Interviewer: The target is the HemN C-terminal domain-containing protein from Vibrio.

Target sequence: MQSNLCLQLHSSLHMDSLTLLRYLTLQPMGICHFAEIQSSITDYLSHPIDKVLNTLQSSDCIHLKENRIALTDFGLDFVEMNNYT

Starting nanobody, numbered sequentially: QVQLQESGGGLVQTGGSLRLSCKASGRTSGIRFMAWSRQAPGKQREFVASILIESGSKYYSGSVKGRFTVSRDNAKETVYLQMNDLKPEDSAVYYCAAIVRESIGGGTKRTKYWGRGTQVTVSS

The predicted pose of the binder on its target:
């Protein structure tokens, strides 16, 4: 539990977006169910997961359909851009 | 195989505006994504904005949204960053980047290229 760190360190929407996209790169075919991602990453985000998902969808980084979330080619470009190693 | 050259940096007063340019040259046909990042002394390089070449879809970091605009001139292989309402915390070296996609067998290879950077200094 990192509650004190979360109070002292606030991740931006951009960093939360990267957290979600990087999780998707590890899933088969870049796809997962909403319930799975919600249970897996919500504690690592500073913003509500719905806000992060809406931002990524409006930026073409993911597709949302029914209860599934899918990474796009643009989402992969975004992840690669933000890999500074 | 891709070279990126930034220009347009300089000294500007708080509240002022600057327009950065990034010209891509070399083997540019595979460029699908271009972006701006910046780095202030003693800080980590941070993402600023990006543009998807095909669709024109844009993404901004929260710190610059509403003040900065990324755009592209398709005919010139050039991406711009219009920076308005500049603040001292915007002072940094601004770097242009591009993601090139290449098809390889049944997959896609992504390669990232960086420019040399251009200095932006915002005075009080």
């Amino acid at each position: 539990m990192q509650s004190n760190l979360c109070l002292q360190l606030h991740s931006s929407l951009h960093m939360d977006s990267l957290t979600l996209l990087r999780y998707l790169t590890l899933q088969p075919m870049g796809i997962c169910h909403f319930a799975e991602i919600q249970s897996s990453i919500t504690d690592y985000l500073s913003h509500p997961i719905d806000k992060v998902l809406n931002t990524l969808q409006s930026s073409d980084c993911i597709h949302l359909k029914e209860n599934r979330i899918a990474l796009t080619d643009f989402g992969l470009d975004f992840v690669e851009m933000n890999n500074y190693t | 195989q891709v070279q990126l050259q930034e220009s347009g940096g300089g000294l500007v007063q708080t509240g002022g505006s600057l327009r950065l340019s990034c010209k891509a040259s070399g083997r540019t046909s595979g460029i699908r994504f271009m972006a701006w990042s910046r780095q202030a002394p003693g800080k980590q390089r941070e993402f600023v904005a990006s543009i998807l070449i095909e669709s024109g879809s844009k993404y901004y970091s929260g710190s610059v949204k509403g003040r900065f605009t990324v755009s592209r001139d398709n005919a010139k292989e050039t991406v711009y960053l219009q920076m308005n309402d500049l603040k001292p915390e915007d002072s940094a070296v601004y770097y242009c980047a591009a993601i090139v996609r290449e098809s390889i067998g049944g997959g896609t290879k992504r390669t990232k290229y960086w420019g040399r950077g251009t200095q932006v200094t915002v005075s009080s």

All structures and binding outcomes here are computed, not measured.

The first mutant changes the binder's K to T at position 58. What happens?

Designer: K58, in CDR2, only grazes target S59. The predicted effect is positive, and this mutant becomes the reference. Threonine makes the same faint contact, so the interface doesn't explain the gain.

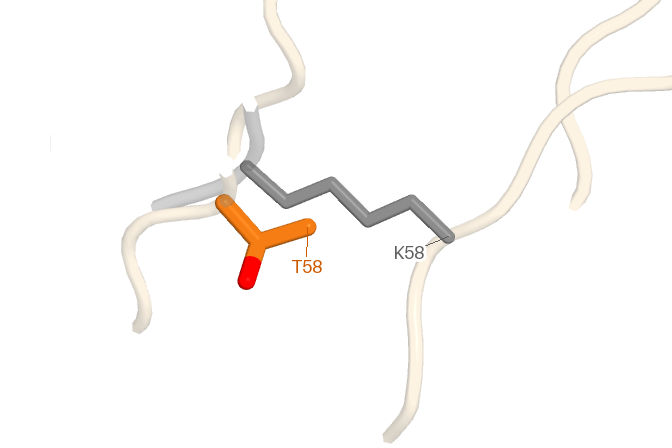
K to T at position 58, with no target residue close enough to draw; close-ups show old side chains gray, new ones orange and target residues blue. Here and below, any dashes link polar atoms that lie close in one sampled model; the discussion ignores those that don't recur across predictions.

Interviewer: What about F to L at position 33, with E to T at 102?

Designer: F33, in CDR1, rests against target D77, F78 and M81, while E102, in CDR3, has no stable partner. The score is essentially unchanged, so the reference stays. Leucine, smaller but still hydrophobic, reaches the same residues. T102 makes no lasting contact, and binder R101 loses its salt bridge to target D73.

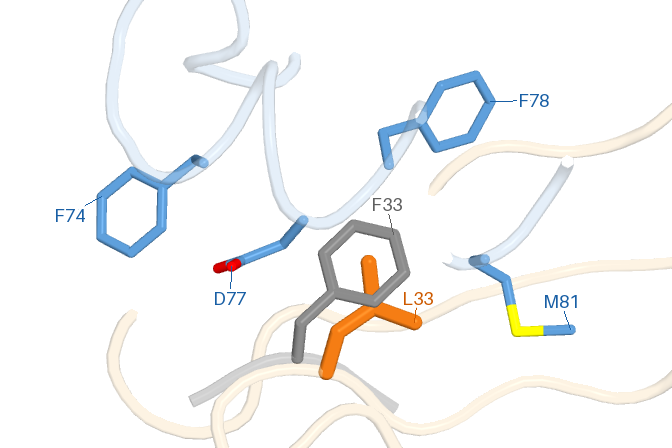
F to L at position 33, beside target F74, D77, F78 and M81.

Interviewer: And M to R at position 34 alone?

Designer: M34, in CDR1, doesn't engage the target. The predicted effect is neutral, and the change is set aside. Arginine finds no partner either.

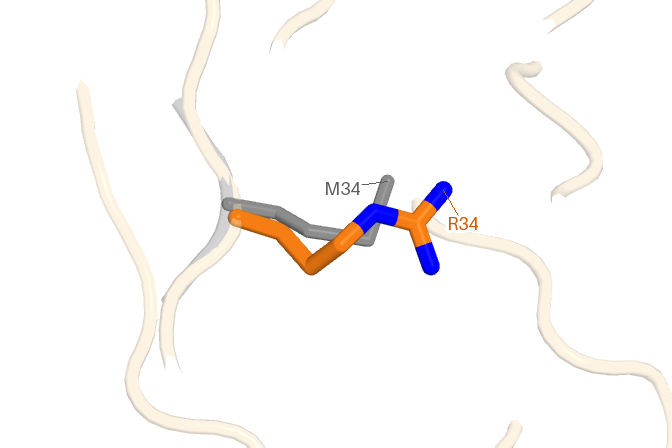
M to R at position 34, with no target residue close enough to draw.

Interviewer: Suppose F to L at 33 comes with E to D at 54.

Designer: F33 lies against target D77, F78 and M81; E54, in CDR2, has no regular contact. This mutant is inferior by the score. Leucine keeps those neighbors and D54 stays unengaged. Binder R101 gains contact with target D77, but framework F47 loses target M81, possibly loosening the hydrophobic fit.

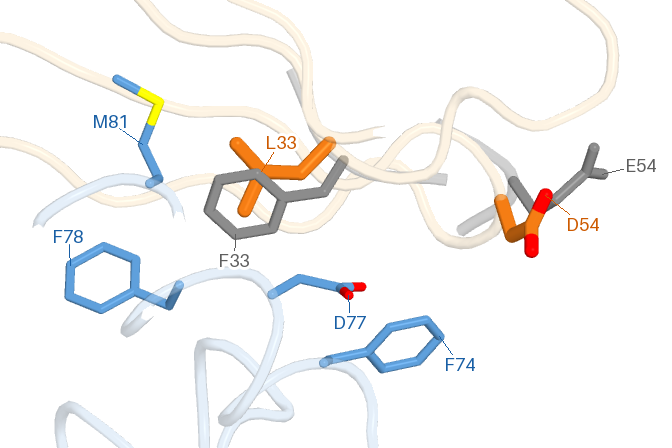
F to L at position 33 and E to D at 54, with target F74, D77, F78 and M81.

Interviewer: And F to L at 33 with K to R at 109?

Designer: F33 covers that same patch, and K109, in CDR3, has no steady partner. The pair is expected to reduce affinity. L33 retains the patch and R109 stays free. Binder R32 picks up target F74 and a salt bridge to D77, while binder R101 loses that bridge and its packing against target D73. Binder F47 again loses target M81. These exchanges may be unfavorable overall.

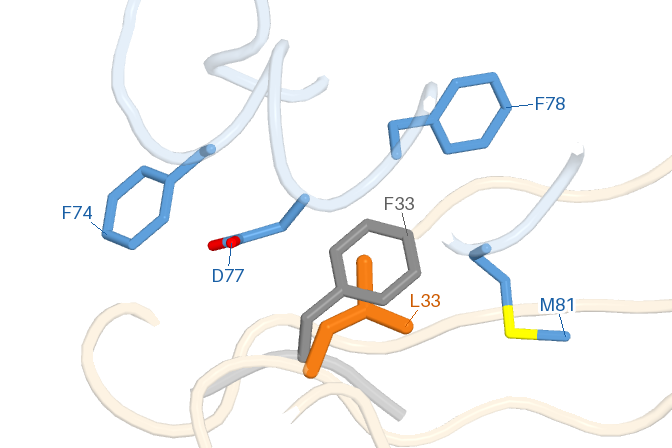
F to L at position 33, near target F74, D77, F78 and M81.

Interviewer: How about F to Y at 33 and R to K at 101?

Designer: Alongside F33's patch, R101 in CDR3 touches target D73 and F74 and forms salt bridges with D73 and D77. The predicted effect is strongly negative, and no reliable binding mode emerges. Lysine keeps the charge but lacks arginine's broad hydrogen-bonding tip, and tyrosine brings a hydroxyl to a largely hydrophobic spot. Either could be responsible.

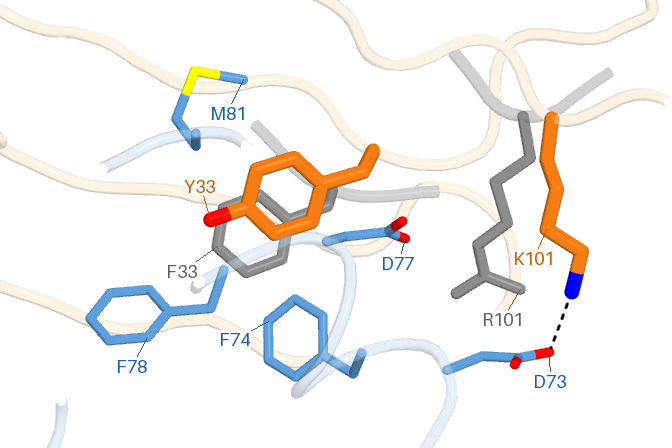
F to Y at position 33 and R to K at 101, with target D73, F74, D77, F78 and M81.

Interviewer: What of R to F at 101 with K to R at 112?

Designer: R101 pairs with those target aspartates. K112, also in CDR3, lies along target M81 and hydrogen-bonds to the backbone of E80, M81 and N83. By the score the mutant is far inferior, and its placement is uncertain. Phenylalanine cannot form salt bridges, and arginine may fit poorly where lysine's compact amine meets the end of a target helix.

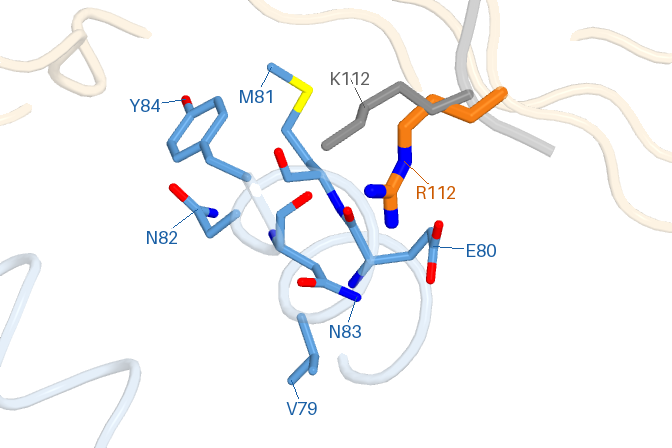
K to R at position 112, overlaid on the earlier design's pose, near target E80, M81, N82 and N83.

Interviewer: Take I to P at 99 and R to E at 110.

Designer: Both are in CDR3. I99 contacts target D77, E80 and M81. R110 bridges to target D73 and D77, hydrogen-bonds to D73's backbone and lies against L76 and E80. A large reduction in affinity is expected, with no trustworthy pose. Glutamate would face like charges, and proline could distort the loop's base.

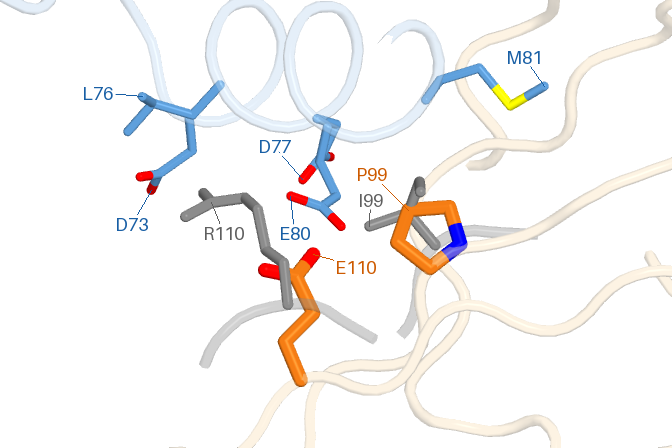
I to P at position 99 and R to E at 110, overlaid on the earlier design's pose, with target D73, L76, D77, E80 and M81.

Interviewer: What about S to R at 57 and K to I at 112?

Designer: S57, in CDR2, brushes target S58 and D60, while K112 binds the target backbone at E80, M81 and N83. The predicted effect is sharply negative, leaving the binder's position unresolved. Isoleucine's side chain cannot donate those hydrogen bonds, though a bulky arginine at 57 might also interfere.

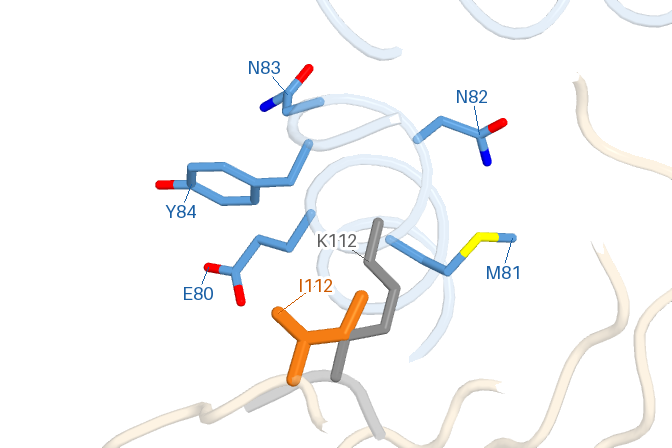
K to I at position 112, with target E80, M81, N82, N83 and Y84.

Interviewer: And F to L at 33 together with M to R at 34?

Designer: F33 touches target D77, F78 and M81, and M34 has no stable contact. This mutant is superior by the score and becomes the reference. L33 keeps D77 and M81 but not F78, R34 stays unengaged, and binder S55 gains a hydrogen bond to target D60. Since R34 alone is neutral and L33 gives no gain in other pairings, the benefit seems to depend on the combination.

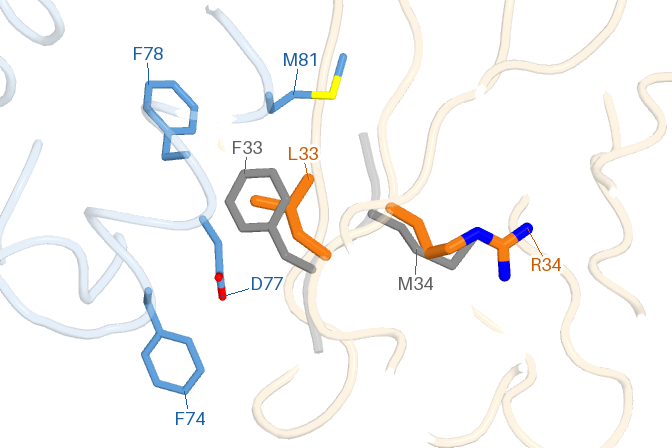
F to L at position 33 and M to R at 34, with target F74, D77, F78 and M81.

Interviewer: What follows from R to Y at 101 and R to K at 110?

Designer: Both arginines form salt bridges with target D73 and D77, and R110 also reaches L76 and E80. The changes are expected to reduce affinity greatly, and no dependable complex is modelled. Tyrosine removes a charge and lysine offers fewer hydrogen-bond donors, probably undermining the grip on these aspartates.

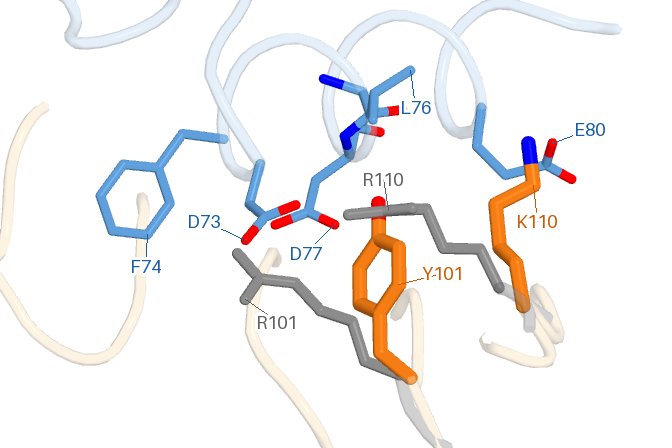
R to Y at position 101 and R to K at 110, overlaid on the earlier design's pose, with target D73, F74, L76, D77 and E80.

Interviewer: Consider S to R at 50 and Y to F at 59.

Designer: In CDR2, S50 just reaches target F78. Y59 nestles among target H14, S17, T55 and F78, hydrogen-bonding to S17 and the backbone of L13. The mutant is much inferior by the score, with no convincing pose. Phenylalanine lacks the hydroxyl for such bonds, and arginine may crowd target F78.

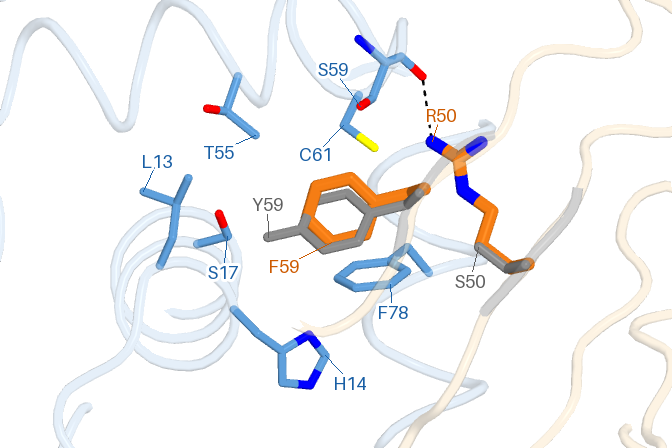
S to R at position 50 and Y to F at 59, with target L13, H14, S17, T55 and F78.

Interviewer: And S to N at 57 with Y to L at 59?

Designer: S57 hydrogen-bonds to target D60, and Y59 fills the site just described. The predicted effect is heavily negative. N57 keeps the D60 bond, adds one to target S58's backbone and touches S59. L59, however, retains only target F78. Losing tyrosine's ring and hydroxyl is the likelier cause, although it isn't isolated.

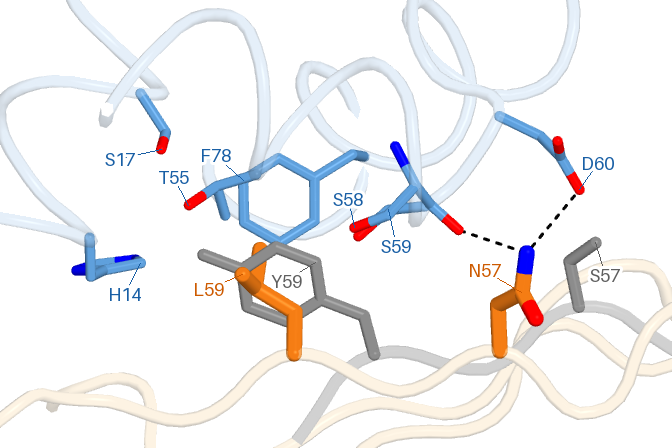
S to N at position 57 and Y to L at 59, with target H14, S17, T55, S58, S59, D60 and F78.

Interviewer: How does L to S at 52 fare with K to R at 109?

Designer: L52, in CDR2, leans on target F74, and K109 has no lasting contact. The pair is expected to enhance affinity and becomes the reference. S52 still touches F74, and R109 stays free. Binder L33 now reaches target F74, and binder R101 and R110 settle against D77, while framework contacts with target N82 and Y84 disappear. The smaller serine may let the loops seat closer, but neither change is tested alone.

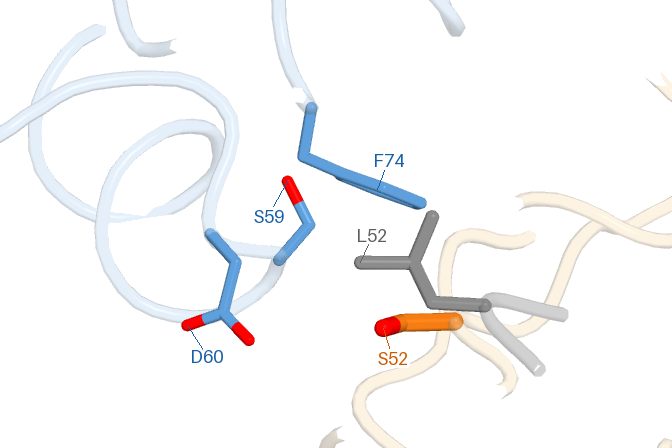
L to S at position 52, with target S59, D60 and F74.

Interviewer: What about I to Y at 51?

Designer: I51, in CDR2, only skims target F74. The score rates this mutant inferior. Y51 has no steady partner, and although the framework gains contacts with target M81, N82 and Y84, binder Y59 loses its hydrogen bonds to target L13 and S17. The larger ring may displace CDR2.

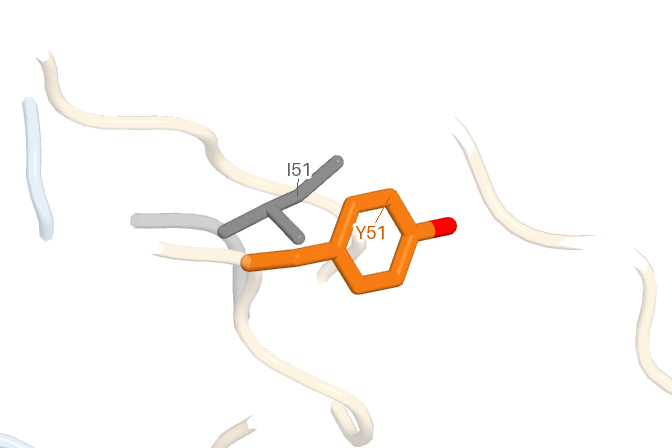
I to Y at position 51, with no target residue close enough to draw.

Interviewer: And I to M at 51 with S to L at 55?

Designer: I51 is at the fringe of target F74, and S55, also in CDR2, hydrogen-bonds to target D60. The predicted effect is negative. M51 loses that faint contact, and L55 touches D60 without bonding to it. Framework contacts with target N82 and Y84 return, but apparently don't make up for a hydrophobic group beside an acid or an altered loop shape.

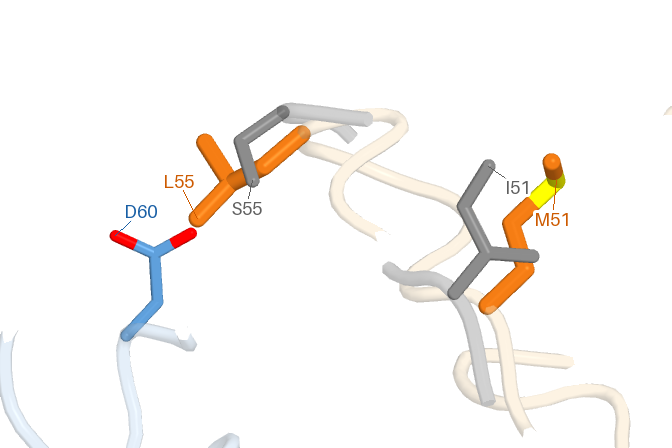
I to M at position 51 and S to L at 55, with target D60.

Interviewer: Which design is best overall?

Designer: The one carrying F to L at 33, M to R at 34, L to S at 52, K to T at 58 and K to R at 109. It is far superior to the start by the score, with a confidently modelled interface.

Final sequence: QVQLQESGGGLVQTGGSLRLSCKASGRTSGIRLRAWSRQAPGKQREFVASISIESGSTYYSGSVKGRFTVSRDNAKETVYLQMNDLKPEDSAVYYCAAIVRESIGGGTRRTKYWGRGTQVTVSS

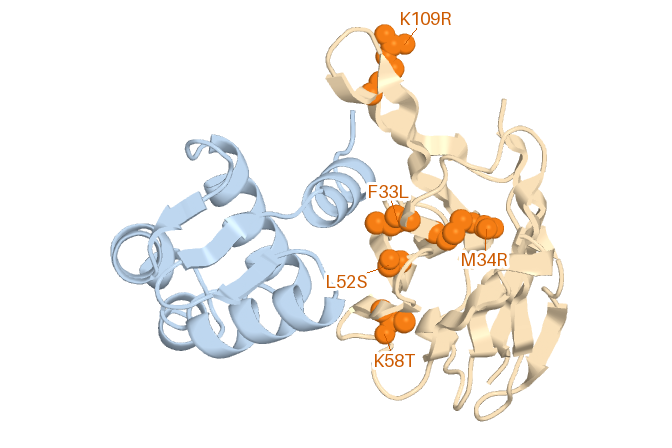
The final complex, with the target pale blue, the binder pale orange and side chains that differ from the start as orange spheres.

Interviewer: What does this target want from a binder?

Designer: The predictions favor arginines at binder positions 101 and 110, facing target D73 and D77, and lysine at 112 for the target backbone around E80 to N83. They favor tyrosine at 59, with its ring by target H14 and F78 and its hydroxyl available to S17. Binder L33, A35, F47, A97, I99 and W114 provide hydrophobic cover for target F78 and M81. Small polar serines suit binder 55 and 57 beside target D60, and serine is accommodated at 52.

The predictions argue against replacing binder I51 with tyrosine or putting a hydrophobic residue at 55. Above all, avoid disturbing binder Y59, R101, R110 or K112. They are only changed within pairs, so individual blame is uncertain, but every such mutant is far inferior by the score, even with similar side chains.